# Tuning a nanobody against a bacterial dehydratase

The target is 4a-hydroxytetrahydrobiopterin dehydratase from Piscirickettsiaceae. The site spans a helix, a neighboring beta strand and the loop between them, and the binder is a nanobody of 121 residues.

Target sequence: MNERWKLKKKPASLEARFEFNDFEKLRAFLDELAEQADLLDHHPNISFGRGHASVIIYSNSEELTEIDYALAKGIDEGFHRVTAYLQGSES

Starting nanobody: EVQLVESGGGLVQPGGSLTLSCAASGSIFDVYLMAWYRQAPGKKRELVAGIYKSGTPAYMDSVKGRFTISRDNAKNSVYLQMNSLRAEDTAVYYCTARAKLRGEPEYYDYWGQGTLVTVSS

Predicted structure:
Amino acid sequence: MNERWKLKKKPASLEARFEFNDFEKLRAFLDELAEQADLLDHHPNISFGRGHASVIIYSNSEELTEIDYALAKGIDEGFHRVTAYLQGSES
Amino acid sequence: EVQLVESGGGLVQPGGSLTLSCAASGSIFDVYLMAWYRQAPGKKRELVAGIYKSGTPAYMDSVKGRFTISRDNAKNSVYLQMNSLRAEDTAVYYCTARAKLRGEPEYYDYWGQGTLVTVSS
Repeated sequence: MNERWKLKKKPASLEARFEFNDFEKLRAFLDELAEQADLLDHHPNISFGRGHASVIIYSNSEELTEIDYALAKGIDEGFHRVTAYLQGSES
Repeated sequence: EVQLVESGGGLVQPGGSLTLSCAASGSIFDVYLMAWYRQAPGKKRELVAGIYKSGTPAYMDSVKGRFTISRDNAKNSVYLQMNSLRAEDTAVYYCTARAKLRGEPEYYDYWGQGTLVTVSS
């Protein structure tokens, strides 16, 4: 799990912030995130600003479980895909 | 063709509440995302909130905790409950949908006409 994820309690959750240099990358990240959430049937709370997205994965139980960590990993992978492949060809 | 029909806009005092509604109609196979954008005079249009077919919501930071987005997949409808309204929420609110029509291979983005929300004392 990437160190951007912070473990919280009361309630059990994983929190992370993702930075973007434009809105199109942010929008593409939200779509990737939603796909991962759908695949795992585990849906985080998402907020965003002009150049960031904040994600909170709440556990379905009193403690974090493997599905929570799996979602965090899938979201990290989606972020890497967006930043690597949607960087735009300016030339 | 997909048509999006917004309703629920109006004039409200600071601290008040409004519910925006939008229904998508047409020969629709699937609506992947329904969302609300807003544009205030002299400002860039901004994504306010979205909700995916799965029910996963996303909120702009400044509205989180005040606005709640929900959808009814059977009606292809999206709702935005806006509470604790502030002057900075004044804007034209646009319903949007990313949808695939029957017989079409791709999703496209569709836009409604907009509904004006004015928060004024």

Every structure and outcome here is a computational prediction, and none comes from an assay. Numbering runs sequentially along each chain, without an antibody scheme.

In the starting model, the nanobody's CDR2 and nearby framework lie along target strand residues I46 to F48, while its Y37 and L47 rest on target F23. This design is the first lead, and each mutant is made from and compared with the current lead.

## Y52T and A58M

Q: In CDR2, Y52 hydrogen-bonds to target D31 and the L30 backbone and leans on A34, while A58 sits against target I46 and F48. What if the first shrinks and the second grows?

A: The pair is predicted to be neutral, so the lead stays. The nanobody adopts a different pose, with T52 on target E35 and L39, and M58 on L39 and L40. The tie therefore says little about how either fits the original site.

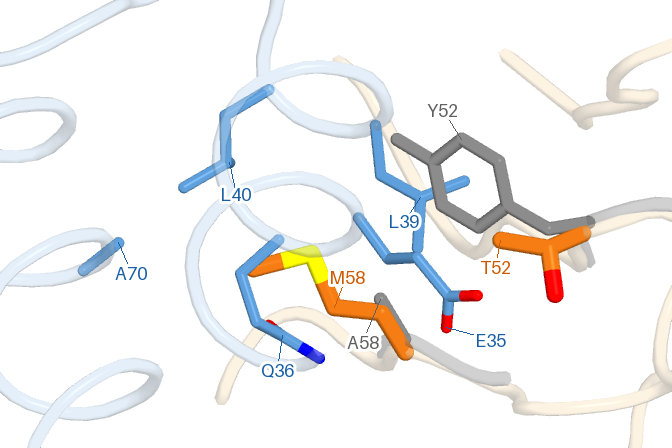
Y52T and A58M near target E35, L39 and L40, with the old binder laid onto the new pose, old side chains gray, new ones orange and target residues blue. These views use one predicted model apiece and draw its polar contacts as dashes; the text counts only contacts that most of the models share.

## A58I

Q: How does isoleucine fare where A58 meets target I46 and F48?

A: The calculation disfavors it, and no reliable pose emerges. Isoleucine suits hydrophobic neighbors chemically, but its branched side chain may crowd the strand.

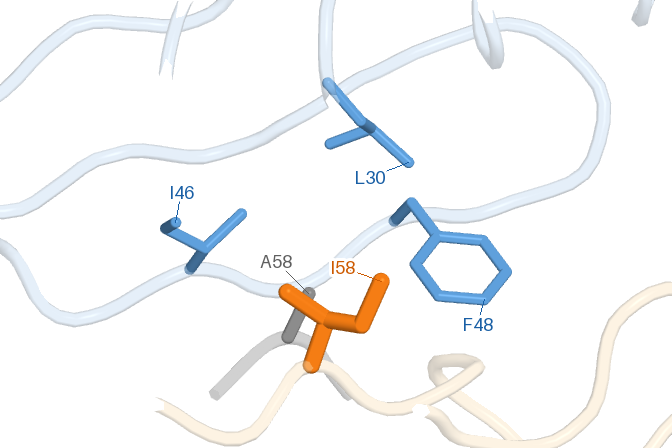
A58I beside target L30, I46 and F48.

## L33Q and S54L

Q: CDR1 residue L33 grazes target R27 and D31, and CDR2 residue S54 grazes target D38 and H43. What do glutamine and leucine do here?

A: Their combined effect is predicted to be neutral, and neither is kept. Q33 hydrogen-bonds to target R27, and L54 rests on D38. Binder Y37 and T56 gain hydrogen bonds to R27 and D38, respectively, and binder R98 forms a salt bridge with D31. The cost of stripping water from these polar groups may offset the new bonds.

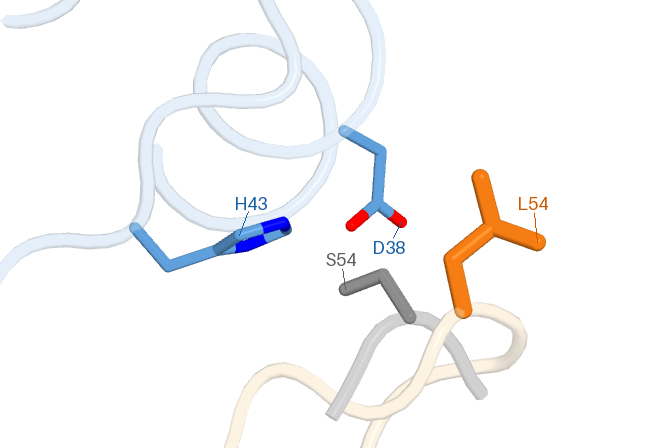
S54L beside target D38 and H43.

## Y52N

Q: What happens when asparagine replaces Y52 against target L30, D31 and A34?

A: This substitution is predicted to be deleterious, leaving the binding mode uncertain. Asparagine can form hydrogen bonds, but probably lacks the reach and broad surface that tyrosine brings to this part of the helix.

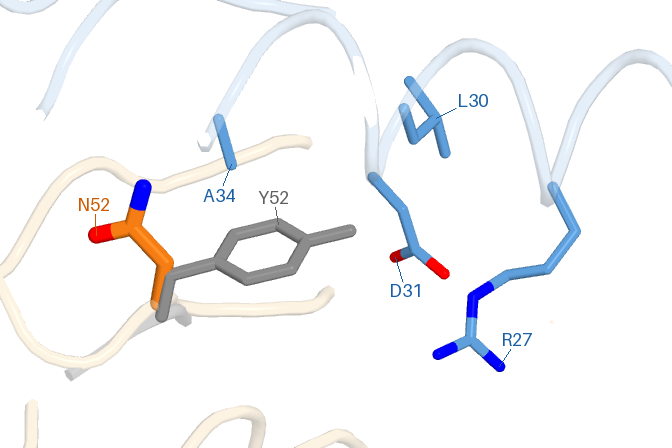
Y52N laid onto the earlier pose, with target R27, L30, D31 and A34.

## L33P and Y52N

Q: What if that same change at the helix comes with proline at L33, which only brushes target R27 and D31?

A: The pair is also disfavored and has no dependable pose. Proline does not rescue the loss of tyrosine, though its own effect cannot be separated out.

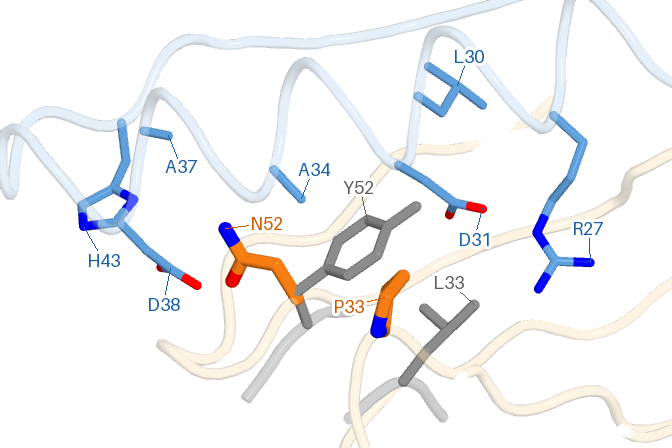
L33P and Y52N near target R27, L30, D31 and A34.

## S54T

Q: S54 lies at the fringe of target D38 and H43. What does one extra methyl group do?

A: Threonine is predicted to be deleterious, and the nanobody cannot be placed with confidence. The slight original contacts do not explain this, although branching next to the backbone might strain the CDR2 turn.

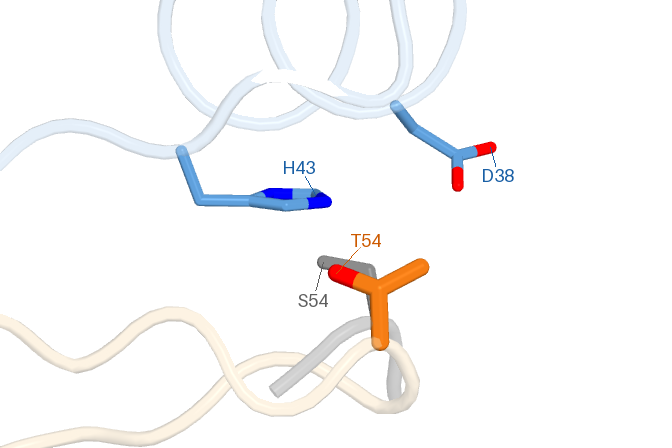
S54T laid onto the earlier pose, with target D38 and H43.

## Y32K

Q: Y32 in CDR1 skims target D31, A34 and E35. How does lysine fare near this acidic patch?

A: It is disfavored by the calculation, with no clear pose to inspect. An opposite charge nearby evidently does not guarantee a useful salt bridge.

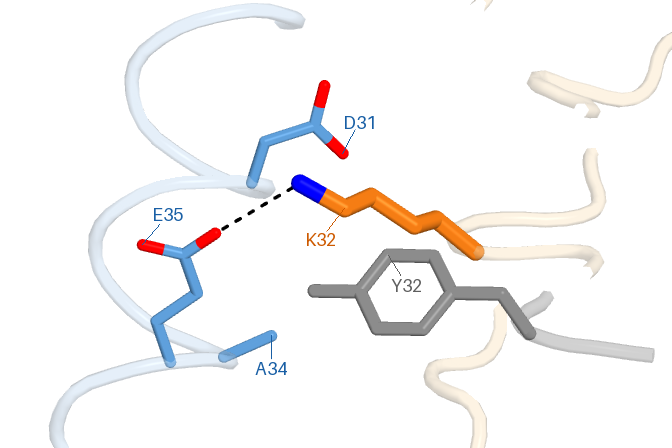
Y32K near target D31, A34 and E35.

## Y32R and Y59I

Q: Y32 borders that acidic patch, and Y59 in CDR2 pairs its backbone with target I46 and F48. What comes of arginine at the first and isoleucine at the second?

A: Together they are predicted to be deleterious, and the complex is poorly defined. The result echoes Y32K, but either substitution could be responsible.

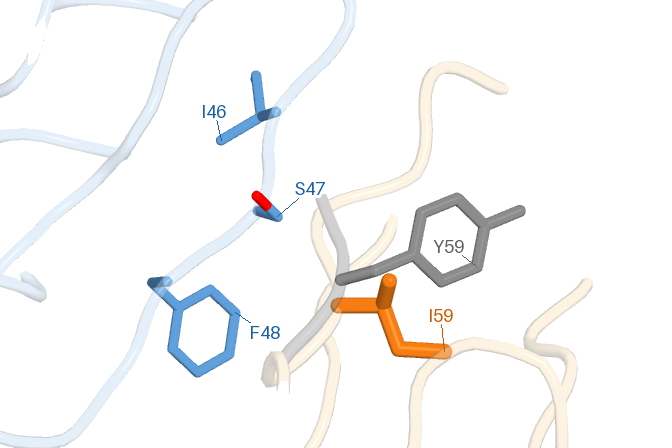
Y59I beside target I46, S47 and F48.

## Y59R and R98G

Q: Y59 bonds to the target strand, while R98 in CDR3 sits near the like-charged target R27. What if Y59 becomes arginine and R98 becomes glycine?

A: The calculation disfavors this mutant and finds no convincing pose. Any relief from repulsion may be outweighed by losing the tyrosine or loosening CDR3.

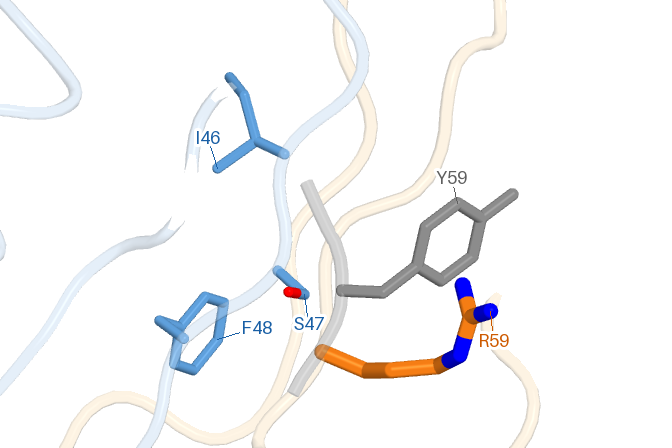
Y59R beside target I46, S47 and F48.

## A58F and Y59W

Q: A58 and Y59 both meet target I46 and F48. How do two large aromatics fare there?

A: They are predicted to be deleterious, with no trustworthy placement. Crowding at position 58 would agree with A58I, but the tryptophan may contribute too.

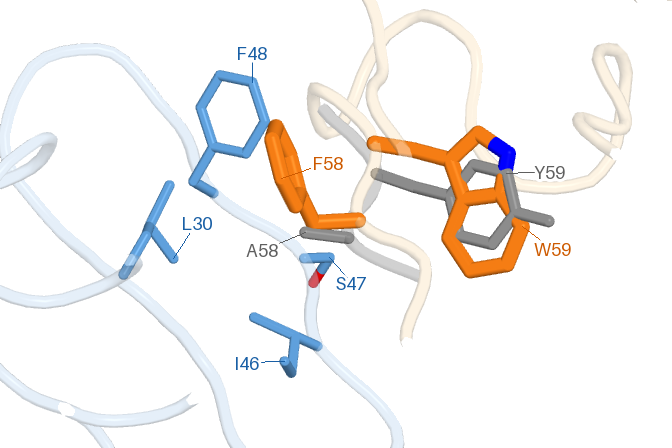
A58F and Y59W near target L30, I46, S47 and F48.

## P57G

Q: P57 in CDR2 makes only glancing contact with target I46. What happens when this rigid residue becomes glycine?

A: The substitution is predicted to be strongly beneficial, and the mutant becomes the current lead. G57 itself hardly reaches target P44 and I46. The gains appear elsewhere: binder Y52 hydrogen-bonds to target R27, and binder R98 forms a salt bridge with D31. Removing proline's backbone constraint probably lets CDR2 settle more comfortably.

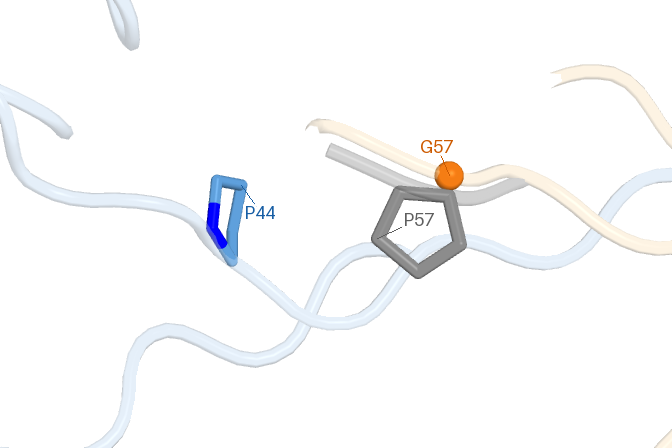
P57G beside target P44.

## Y59W

Q: In the new lead, Y59 still pairs with the backbone of target I46 and F48. What does tryptophan do on its own?

A: It is disfavored by the calculation. W59 keeps the same backbone bonds, so the contacts leave the preference for tyrosine unexplained.

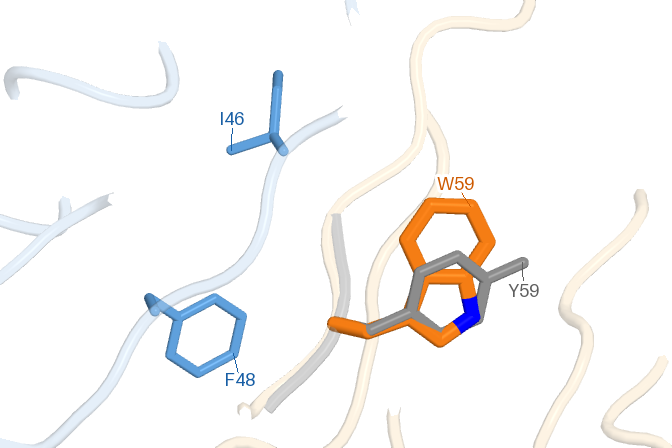
Y59W beside target I46 and F48.

## T56Y and A58M

Q: T56 in CDR2 rests on target A34 and hydrogen-bonds to H43, while A58 meets target I46 and F48. What if both grow?

A: The result is predicted to be strongly deleterious. Y56 lies against target H43 and P44, bonding to the P44 backbone instead of H43, and M58 touches L30, I46 and F48. Meanwhile, binder Y52 loses its bond to R27, and Y59 its backbone bond to I46. The added bulk may pry CDR2 away from the strand.

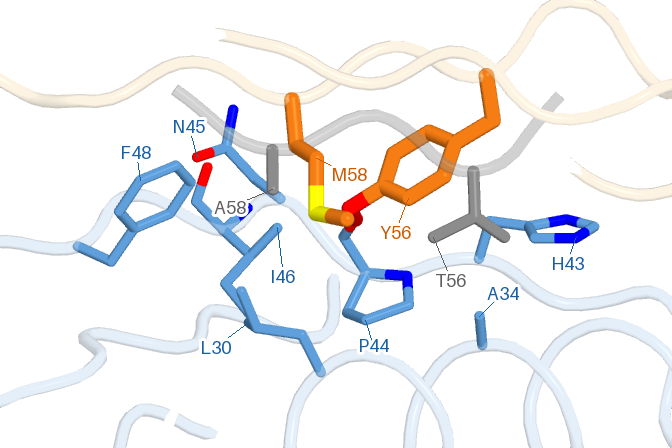
T56Y and A58M among target L30, H43, P44, I46 and F48.

## S54R and G57R

Q: S54 now rests on target D38, and G57 brushes target P44 and I46. How do two arginines fare?

A: The calculation favors the pair, which becomes the current lead. R54 lies against D38, and R57 remains peripheral. Positive charge near the acidic helix may help, though no new salt bridge appears and neither substitution can be credited alone. Position 57 apparently does not need glycine specifically.

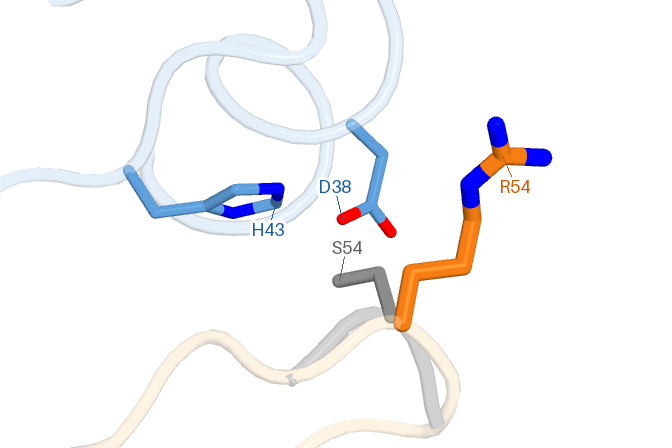
S54R beside target D38 and H43.

## R54N and T56I

Q: R54 contacts target D38, and T56 touches target A34 and bonds to H43. What follows from asparagine and isoleucine?

A: This mutant is strongly disfavored. N54 gains a hydrogen bond to D38, and binder Y52 gains contact with target L30. I56 still touches A34 and H43 but has no hydroxyl to bond with the histidine, a plausible source of the loss.

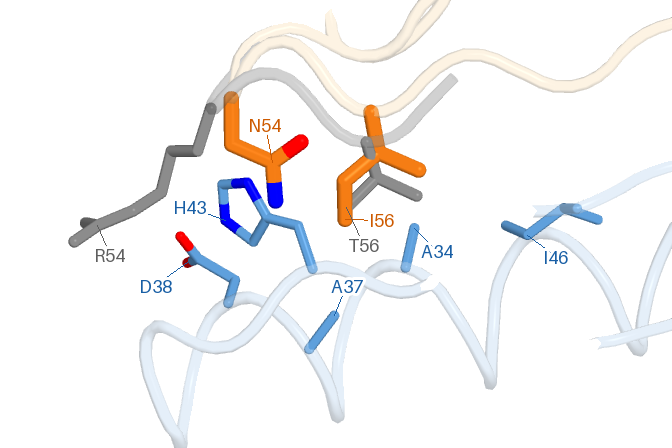
R54N and T56I near target A34, D38 and H43.

## T56A

Q: What if T56 alone, set between target A34 and H43, is trimmed to alanine?

A: The change is predicted to be strongly deleterious. A56 keeps the A34 contact but loses the H43 hydrogen bond. This single substitution is the clearest evidence that threonine matters here, probably through its hydroxyl.

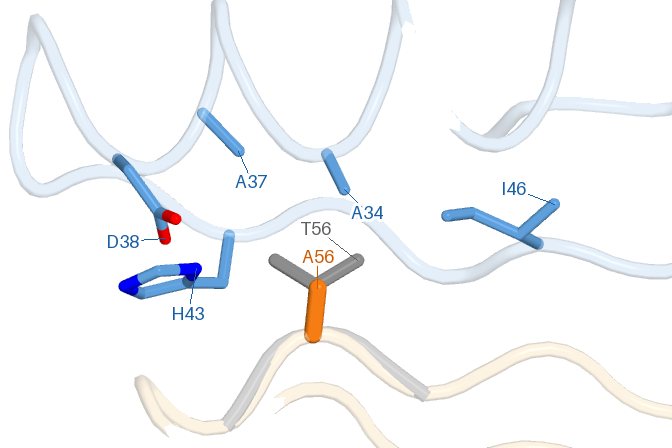
T56A near target A34, A37 and H43.

## R54Q

Q: R54 lies against target D38. How does uncharged glutamine compare?

A: It is predicted to be neutral, and the lead keeps arginine. Q54 rests on D38 as well, suggesting that a long polar side chain can serve without a positive charge.

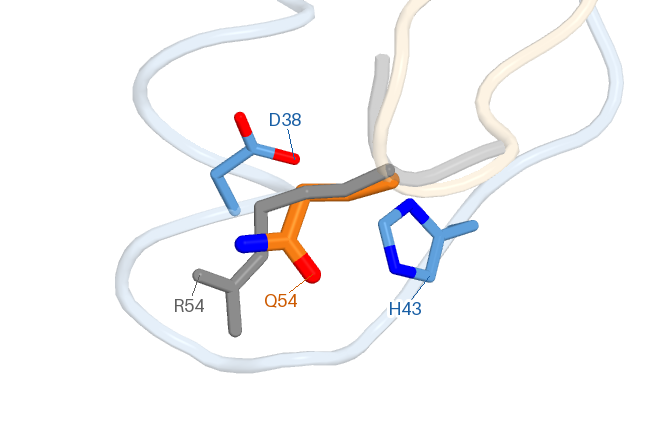
R54Q beside target D38 and H43.

## Y32I and R54K

Q: Y32 skims target D31, A34 and E35, while R54 meets target D38. What do isoleucine and lysine bring?

A: The pair is predicted to be beneficial and becomes the current lead. I32 has no persistent target contact, and K54 stays on D38. Binder Y52 now rests against target L30, giving up its hydrogen bonds to R27 and the L30 backbone. A subtle repacking along the helix may explain the gain, but the two substitutions cannot be disentangled.

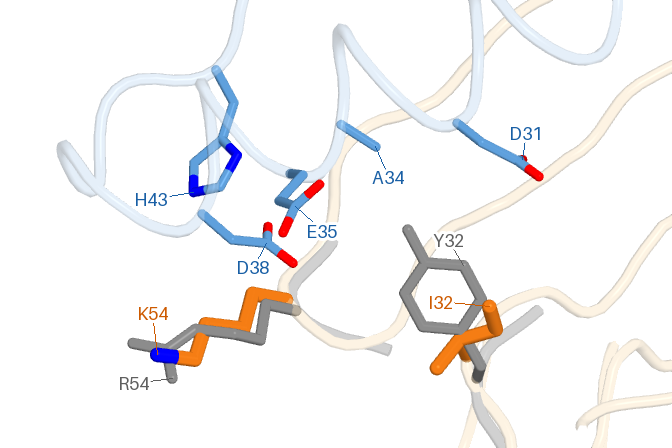
Y32I and R54K near target D31, A34, E35 and D38.

## T56G and R57P

Q: T56 engages target A34 and H43, and R57 grazes target P44 and I46. What happens with glycine and proline in their places?

A: The calculation strongly disfavors the pair and yields no reliable pose, so the lead stands. Losing the hydroxyl and restoring proline's constraint could both contribute, in line with T56A and P57G.

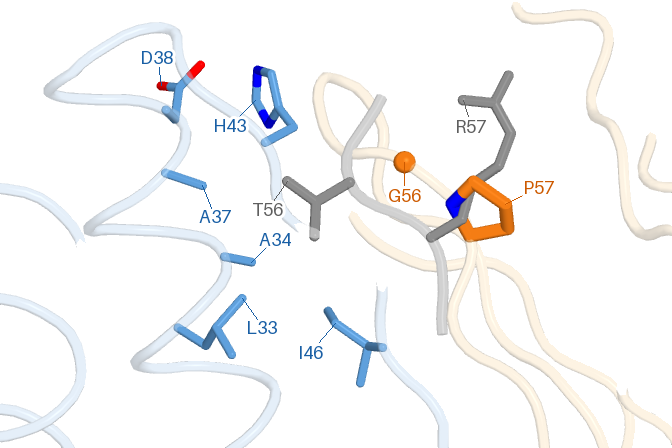
T56G and R57P near target A34, D38, H43 and I46.

## The design with Y32I, S54K and P57R

The best design overall carries these three net substitutions. It is strongly favored over the start, and its interface is predicted with confidence.

Final nanobody: EVQLVESGGGLVQPGGSLTLSCAASGSIFDVILMAWYRQAPGKKRELVAGIYKKGTRAYMDSVKGRFTISRDNAKNSVYLQMNSLRAEDTAVYYCTARAKLRGEPEYYDYWGQGTLVTVSS

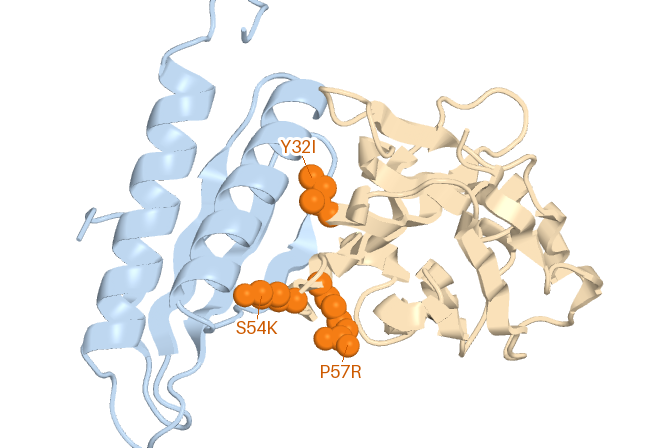
The whole final complex, with the target pale blue, the binder pale orange and the side chains that differ from the start as orange spheres.

## What this target wants from a binder

The predictions favor a binder that pairs with the target strand while gripping the helix. Binder Y59 and D61 make backbone bonds along target I46 to F48, and D61 also bonds to target S47 and H52. Framework residues Y37, L47 and M60 cover the aromatic patch of target F23 and F48, although no mutant tests the framework.

In the binder's CDR2, the calculation prefers tyrosine at 52 against target L30, D31 and A34, threonine at 56 for its bond to target H43, a small alanine at 58, and tyrosine at 59. Position 54 accepts lysine, arginine or glutamine against target D38, and position 57 accepts glycine or arginine.

The predictions argue against proline at 57, threonine at 54, lysine at 32, extra bulk at 58, tryptophan at 59, and replacing T56. Overall, they favor keeping the central contacts intact and adjusting the residues around them.